A nanobody for TtuA, substitution by substitution

The starting design is a 119-residue nanobody modelled against a patch of helices and loops on TtuA, an HTH-type transcriptional regulator from the Agrobacterium tumefaciens complex. Every structure and outcome here is a computer prediction rather than a lab measurement.

Target sequence: MEMDAFTLDQFRIFIAVVEAGSFSAAARRLNRAKSAVTYAVQKLEDQVGTNLFDRSAYRPTLSEAGHILLPKAQRVLDDVARSAKLLGIEPGSFAILRPLDGHAP

Starting binder: EVQLLESGGGLVQPGGSLRLSCAASGRTGIFNLMAWFRQAPGKERELVSEIDAEGGTDYADSVKGRFTISRDNSKNTLYLQMNSLKPEDTAVYYCNALYVTRTGQYEYWGQGTLVTVSS

Backbone model:
């Protein structure tokens, strides 16, 4: 059985969509294909077990779960960036991280 | 309170041009995203074009090459230049703006302006 994991890249992409206001605008900011942005968000939603964006309106808007996750994802990325700076590690070294034993109850 | 007011709609013959404007009023910063949507009779509202705060744009395939979106931050105004108009472009055109803060997203809609393309 393959373990599911959140990635820092998924959090970055989620935040970019919120800040840019659309998947297309986020893709431009990230210099990525729109399909890659959409896929990353869908995968994150699958791992969380609920939608982070409500897509029933003309534009994607944050769901209740999205509002909960946004500040937490921002704090995680900020903490990783602060730790990397203190240790002299390039931020790109944290491109993909999986939670290990920390997600086990 | 933020209000969006569209203008520039009207009746035009196929192949003609129109320029839509949307003036934003109220105390606003720079919108993160501004857009034009349209809704034809009996159809769902659809995105026509959007422009982000950095000037990046996107267009529906049906209007690429014919429509140009732009914004003037000094006048807090959004524009849509519509060239080579077709009967299929007949719709009510809506201005849309999105403002994002730390606590949420705020979406604003205008009341719409009618564009009719008919011979």
């Amino acid at each position: 059985m393959e373990m599911d994991a959140f990635t820092l890249d998924q959090f970055r992409i989620f935040i970019a969509v919120v800040e840019a206001g659309s998947f297309s605008a986020a893709a431009r900011r990230l210099n990525r294909a729109k399909s890659a942005v959409t896929y990353a968000v869908q995968k994150l939603e699958d791992q969380v077990g609920t939608n982070l964006f409500d897509r029933s309106a003309y534009r994607p808007t944050l769901s209740e779960a999205g509002h909960i996750l946004l500040p937490k994802a921002q704090r995680v990325l900020d903490d990783v960036a602060r730790s990397a700076k203190l240790l002299g590690i390039e931020p790109g070294s944290f491109a993909i991280l999986r939670p290990l034993d920390g997600h086990a109850p | 309170e933020v209000q969006l007011l569209e203008s520039g709609g009207g009746l035009v013959q196929p192949g003609g041009s129109l320029r839509l404007s949307c003036a934003a009023s109220g105390r606003t910063g720079i919108f993160n995203l501004m857009a034009w949507f349209r809704q034809a009779p009996g159809k769902e509202r659809e995105l026509v074009s959007e422009i982000d705060a950095e000037g990046g744009t996107d267009y529906a395939d049906s209007v690429k090459g014919r429509f140009t979106i732009s914004r003037d931050n000094s006048k807090n105004t959004l524009y849509l230049q519509m060239n080579s108009l077709k009967p299929e472009d007949t719709a009510v055109y809506y201005c849309n703006a999105l403002y994002v803060t730390r606590t949420g997203q705020y979406e604003y809609w205008g009341q719409g302006t009618l564009v009719t393309v008919s011979s």

Numbering runs sequentially along each chain. In the binder's CDR1 loop, Asn32 and Leu33 meet target Glu19 and Gly21. In CDR2, Glu50 and Asp52 form salt bridges with target Arg28. CDR3 reaches target Val18, Glu19, Gly21 and Arg59, while the binder's framework lays Phe37 and Trp109 against target Tyr58.

Each trial makes substitutions in the best binder so far, called the reference, and is compared with it.

Q: What happens to predicted binding with asparagine in place of Leu33?

A: It weakens. Leucine rests on target Gly21, whose lack of a side chain leaves backbone open to cover. Losing that nonpolar cover may matter in this setting, but the variant has no reliable pose to inspect. Leucine stays.

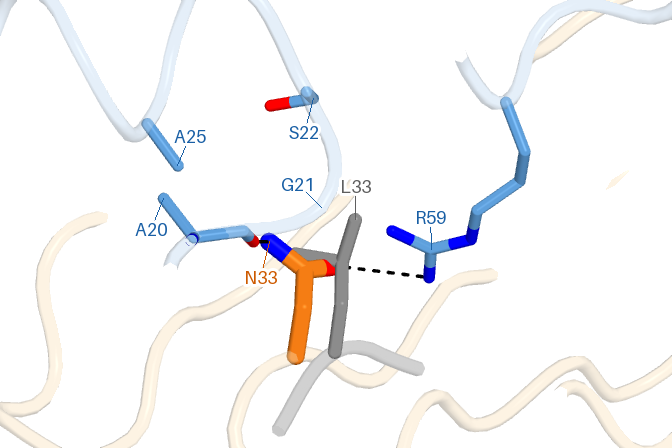
Asparagine (orange) in place of Leu33 (gray), with target residues including Gly21 and Arg59 in blue. Dashes in these pictures mark polar contacts in a single prediction; the discussion ignores those that don't recur across predictions.

Q: Do aspartate in place of Leu33, serine in place of Asp58 and phenylalanine in place of Gly104 leave binding unchanged?

A: No, predicted binding drops sharply. In the reference, Leu33 covers target Gly21, Asp58 hydrogen-bonds to target Ser24, and Gly104 has no lasting partner. The variant cannot be placed confidently, and no one substitution can be blamed.

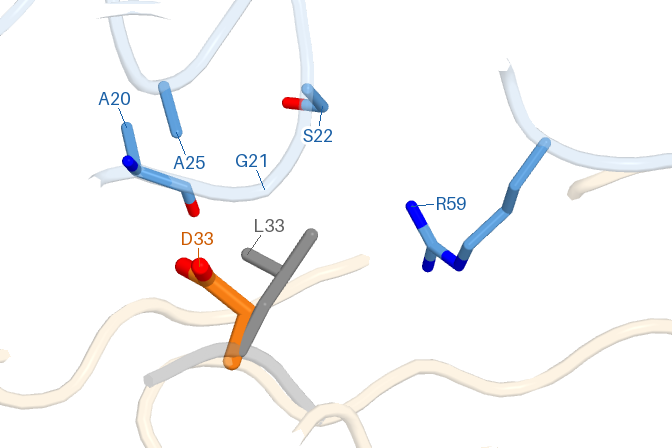
Aspartate in place of Leu33, overlaid on the reference pose near target Gly21 and Arg59.

Q: Does tryptophan in place of Glu50 give the target a stronger partner?

A: No, a far weaker one is predicted. Glutamate hydrogen-bonds to target Ser22 and pairs with target Arg28. Bulky, neutral tryptophan cannot make that salt bridge, a plausible cause, although the new arrangement is uncertain.

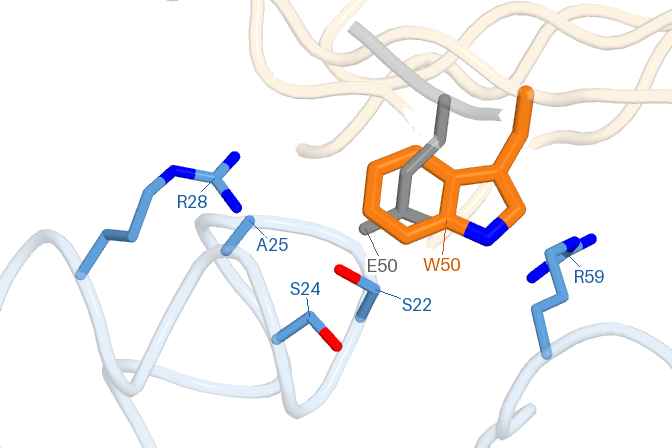
Tryptophan in place of Glu50, near target Ser22 and Arg28.

Q: Can a variant with tryptophan in place of Gly56, arginine in place of Val100 and serine in place of Thr103 out-bind the reference?

A: No, it is predicted to fall far short. Val100 nestles against target Val18 and Glu19, whereas Gly56 only grazes target Arg28 and Thr103 makes no consistent contact. A long, charged arginine may fit valine's spot poorly, but three changes and an unsettled pose leave that unproven.

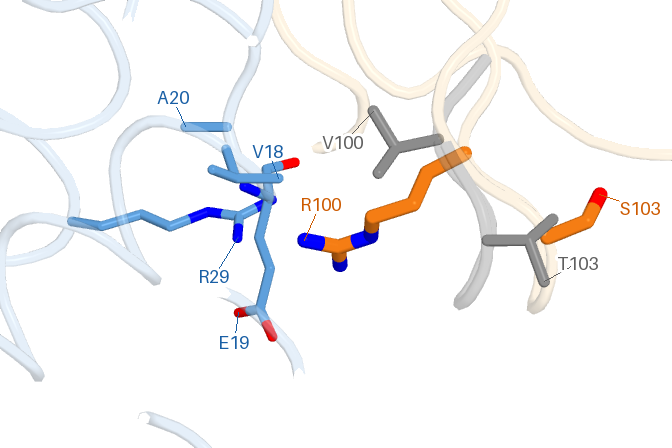
Arginine in place of Val100 and serine in place of Thr103, overlaid on the reference pose near target Val18 and Glu19.

Q: Should histidine in place of Leu33, glycine in place of Arg102 and leucine in place of Gly104 make binding worse?

A: Yes, much worse, by prediction. Histidine puts a polar ring where leucine meets target Gly21. Arg102 only brushes target Leu70 and Gly104 has no regular partner, though moving a glycine could reshape CDR3. No dependable pose separates these possibilities.

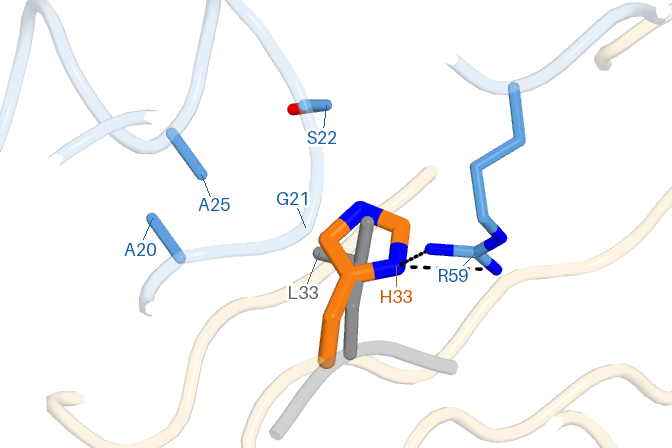
Histidine in place of Leu33, near target Ala20 and Gly21.

Q: Would phenylalanine in place of Leu33 make the nanobody bind any differently?

A: Yes, it is expected to bind far more weakly, and its placement becomes unclear. Phenylalanine is hydrophobic like leucine, so greasiness alone is not enough beside target Gly21. The rigid ring may simply be too large.

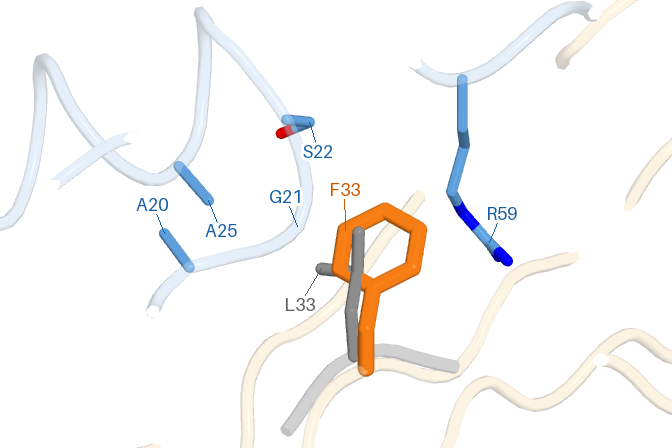
Phenylalanine in place of Leu33, near target Gly21 and Ala25.

Q: What happens with leucine in place of Glu50, lysine in place of Glu54 and asparagine in place of Asp58?

A: Predicted binding gets much weaker. Glu50 engages target Ser22 and Arg28, Glu54 skims target Arg29, and Asp58 bonds to target Ser24. Removing three negative charges and adding a positive one probably suits those arginines badly, though no trustworthy pose shows it.

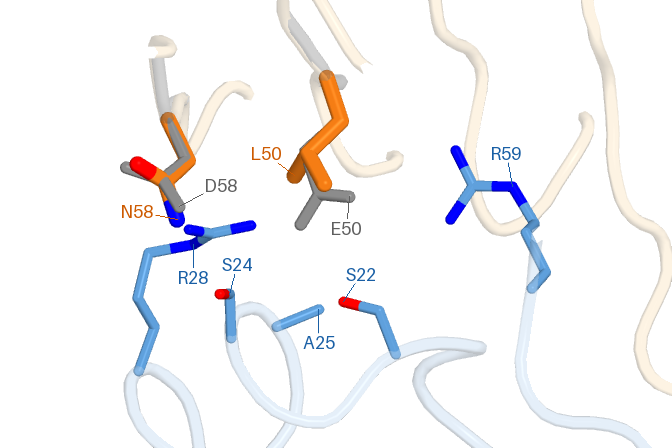
Leucine in place of Glu50 and asparagine in place of Asp58, overlaid on the reference pose near target Ser24 and Arg28.

Q: Is binding unchanged with glutamine in place of Leu33, tryptophan in place of Gly56, asparagine in place of Asp58 and valine in place of Arg102?

A: No, computed binding goes down. Leu33 and Asp58 contact target Gly21 and Ser24, while the other two only skirt the target. With the variant's position in doubt, the contacts cannot say which change matters.

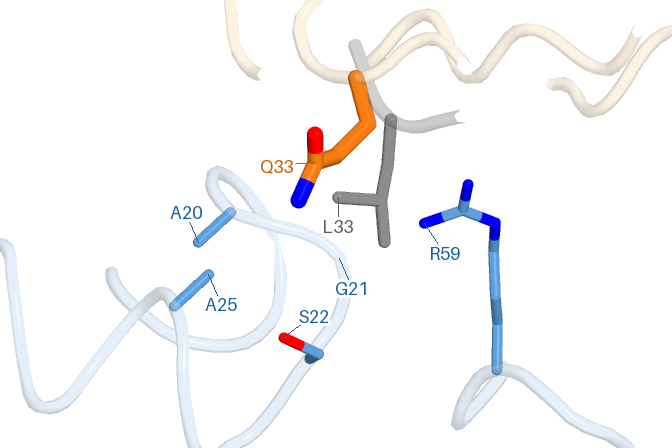
Glutamine in place of Leu33, near target Gly21 and Ser22.

Q: Does lysine in place of Glu50 make a stronger partner?

A: No, a much weaker one is expected, with no settled pose. Lysine reverses the charge facing target Arg28. Since tryptophan alone also fares badly here, the simplest inference is that glutamate's own interactions matter.

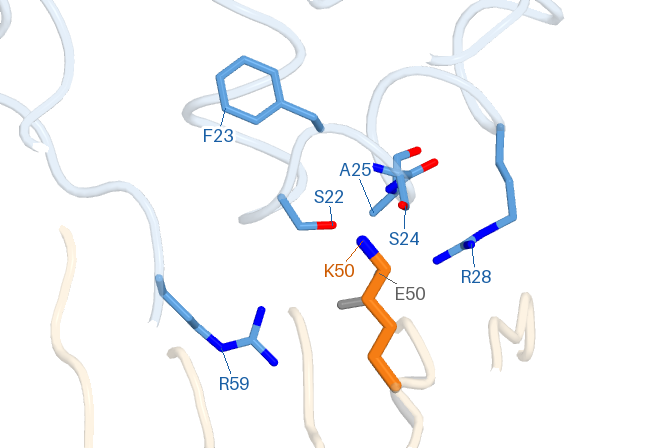
Lysine in place of Glu50, overlaid on the reference pose near target Ser22 and Arg28.

Q: Can the nanobody with glutamate in place of Gln105 out-bind the reference?

A: No, it falls far short in the prediction. Glutamine hydrogen-bonds to the backbone of target Val18. Glutamate has a similar shape but cannot donate a hydrogen bond, and its charge may be unwelcome beside a nonpolar residue. Its own contacts are unresolved.

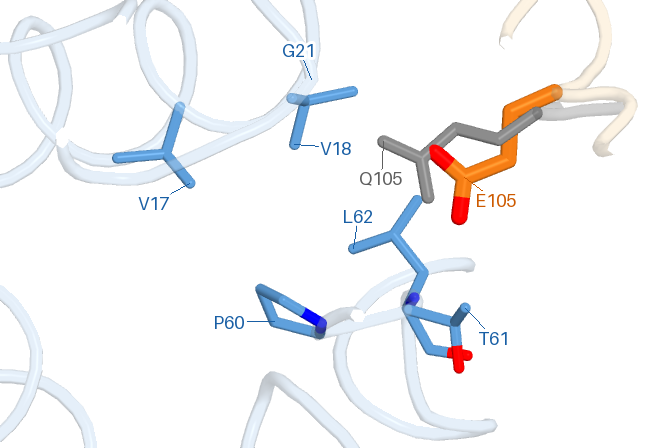
Glutamate in place of Gln105, overlaid on the reference pose near target Val18 and Leu62.

Q: Should glutamate in place of Arg102 make binding worse?

A: Yes, it is predicted to be worse than the reference. The charge reverses, but arginine's glancing contact with target Leu70 does not explain the loss, and the variant offers no clear pose.

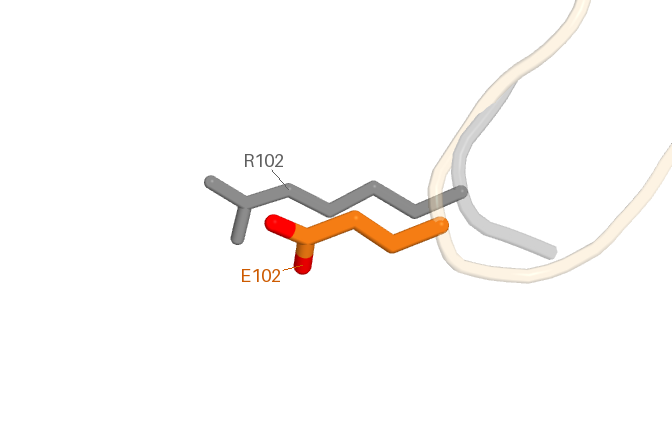
Glutamate in place of Arg102, with no target residue close enough to draw.

Q: Would binding differ with glutamate in place of Asp58, glutamine in place of Leu98, leucine in place of Val100 and asparagine in place of Gly104?

A: Yes, it is modelled as far weaker. Asp58 bonds to target Ser24, Leu98 and Val100 cover target Gly21, Val18 and Glu19, and Gly104 lacks a stable contact. Extra length or polarity might spoil a close fit, but the new geometry is uncertain.

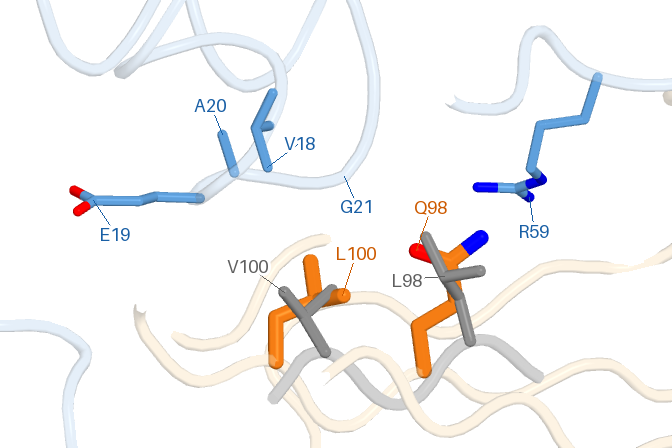
Leucine in place of Val100 and glutamine in place of Leu98, near target Val18, Glu19 and Gly21.

Q: What happens with tryptophan in place of Thr57, tyrosine in place of Asp58 and arginine in place of both Asn96 and Leu98?

A: Predicted binding falls steeply. The original residues meet target Arg28, Ser24, Arg59 and Gly21, respectively. All four replacements are larger, and the new arginines could repel target Arg59, though without a firm pose this is conjecture.

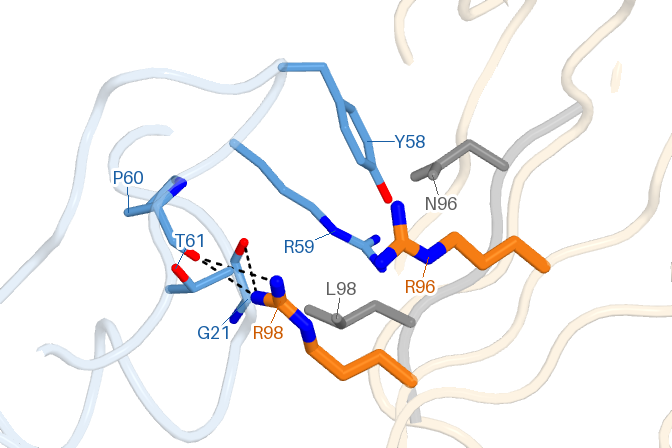
Arginine in place of both Leu98 and Asn96, near target Gly21, Tyr58 and Arg59.

Q: Do leucine in place of Asn32, threonine in place of Asp58, aspartate in place of Asn96 and valine in place of Leu98 leave binding unchanged?

A: No, expected binding is far lower. Leucine's side chain cannot reproduce Asn32's hydrogen bond to the backbone of target Glu19. The other substitutions alter the partners of target Ser24, Arg59 and Gly21, and the doubtful pose singles out no cause. The starting design remains the reference.

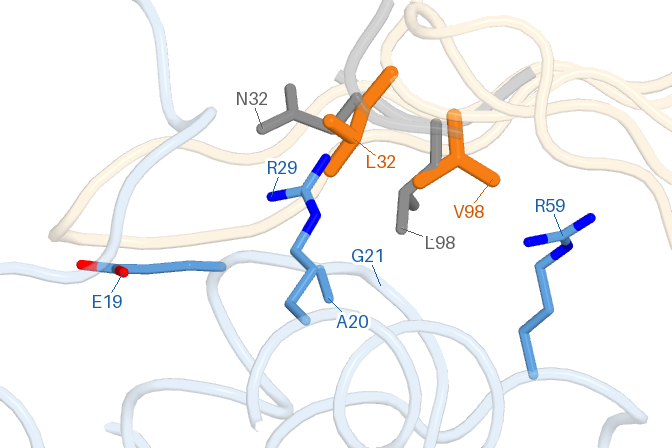
Leucine in place of Asn32 and valine in place of Leu98, near target Glu19 and Gly21.

Q: Does tryptophan in place of Glu107 give the target a stronger partner?

A: Yes, a stronger one is predicted. Glutamate hardly reaches target Arg59, whereas tryptophan lies against both that residue and target Gly21. A broad aromatic ring suits exposed backbone and an arginine side chain, which probably explains the gain. This variant becomes the reference.

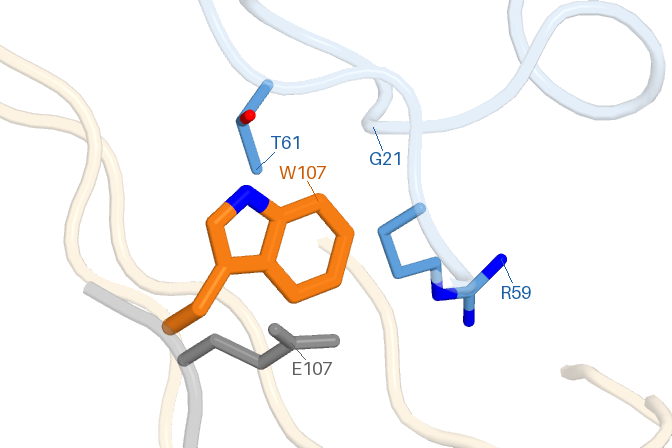
Tryptophan in place of Glu107, near target Gly21, Arg59 and Thr61.

Q: Can a variant with aspartate in place of Trp107 out-bind the reference?

A: No, it is predicted to fall short. Aspartate loses the packing on target Gly21 and Arg59 and finds no lasting replacement. Both acids trail tryptophan here, suggesting that coverage counts for more than opposite charge. Trp107 stays.

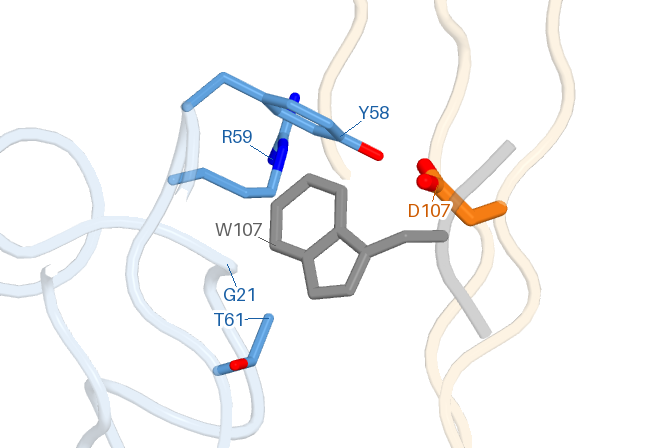
Aspartate in place of Trp107, near target Gly21 and Arg59.

Q: Should threonine in place of both Ile30 and Gly56, serine in place of Tyr99 and glutamine in place of Gly104 make binding worse?

A: No, predicted binding improves, and all four carry forward. Gln104 lightly touches target His67 and Leu70. Positions 30 and 99 still lack steady partners, and position 56 gives up its brush with target Arg28.

Elsewhere, the binder's Asp52 and Glu54 gain salt bridges to target Arg29, and Val100 regains packing on target Val18. Asp52 and the Thr57 backbone lose their bonds to target Arg28, as does Glu50 to target Ser22. The benefit may be indirect, and no single substitution can claim it.

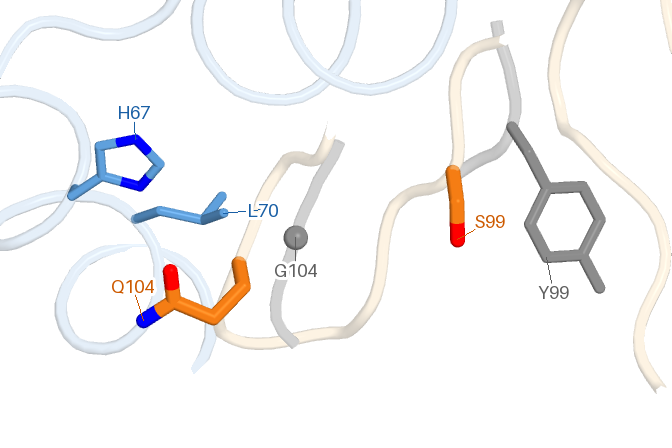
Glutamine in place of Gly104 and serine in place of Tyr99, with target His67 and Leu70.

Q: Would the nanobody bind differently with asparagine in place of both Leu33 and Gln104, and methionine in place of Gln105?

A: Yes, more strongly by prediction, making this the new reference. Leu33 by now only grazes the target, whereas Asn33 hydrogen-bonds to target Arg59 and the backbone of target Ala20. Asn104 turns a light touch on target His67 into packing and a hydrogen bond. Met105 gives up glutamine's hydrogen bonds to the backbone of target Val18 and Leu62, but its flexible, nonpolar chain lies against both and adds target Thr61.

The binder's Glu50 and Asp58 also gain contacts with target Arg28, and the Thr103 backbone bonds to target His67, while Arg102 lets go of target Gln74 and Asp78. Asn33 alone sets the starting design back, so either its surroundings now suit it or its companions outweigh its cost.

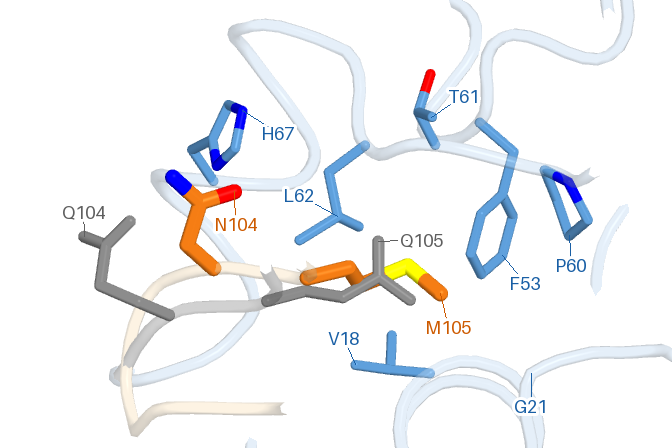
Methionine in place of Gln105 and asparagine in place of Gln104, near target Val18, Thr61, Leu62 and His67.

That design is the best overall, predicted to bind far better than the start, with moderate confidence in its modelled interface. It carries Thr30, Asn33, Thr56, Ser99, Asn104, Met105 and Trp107.

Final binder: EVQLLESGGGLVQPGGSLRLSCAASGRTGTFNNMAWFRQAPGKERELVSEIDAEGTTDYADSVKGRFTISRDNSKNTLYLQMNSLKPEDTAVYYCNALSVTRTNMYWYWGQGTLVTVSS

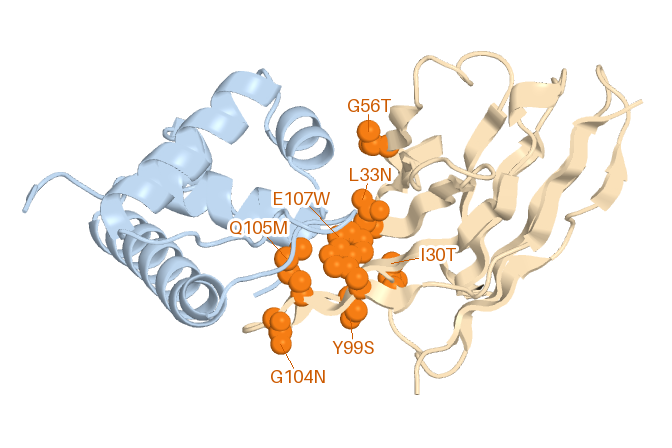
The final complex, with the target pale blue, the binder pale orange and side chains that differ from the start as orange spheres.

For this target, the predictions favor a broad aromatic side chain at binder position 107, covering target Gly21 and Arg59, the only gain traced to a single substitution. They favor an acidic CDR2, especially Glu50, which in the final model bonds to target Ser22, Arg28 and Arg59, with Asp58 also pairing with target Arg28. Nonpolar packing comes from the binder's Val100 and Met105 around target Val18, and from Phe37 and Trp109 on target Tyr58. Asparagines at binder positions 32, 33, 96 and 104 supply hydrogen bonds, though the one at 33 succeeds only alongside other changes.

The predictions argue against tryptophan or lysine at binder position 50, a bulky ring at 33, and acids at 102, 105 or 107. Negative charge appears useful where it reaches the target's arginines from CDR2, while the CDR3 contacts are better served by packing and neutral hydrogen bonds.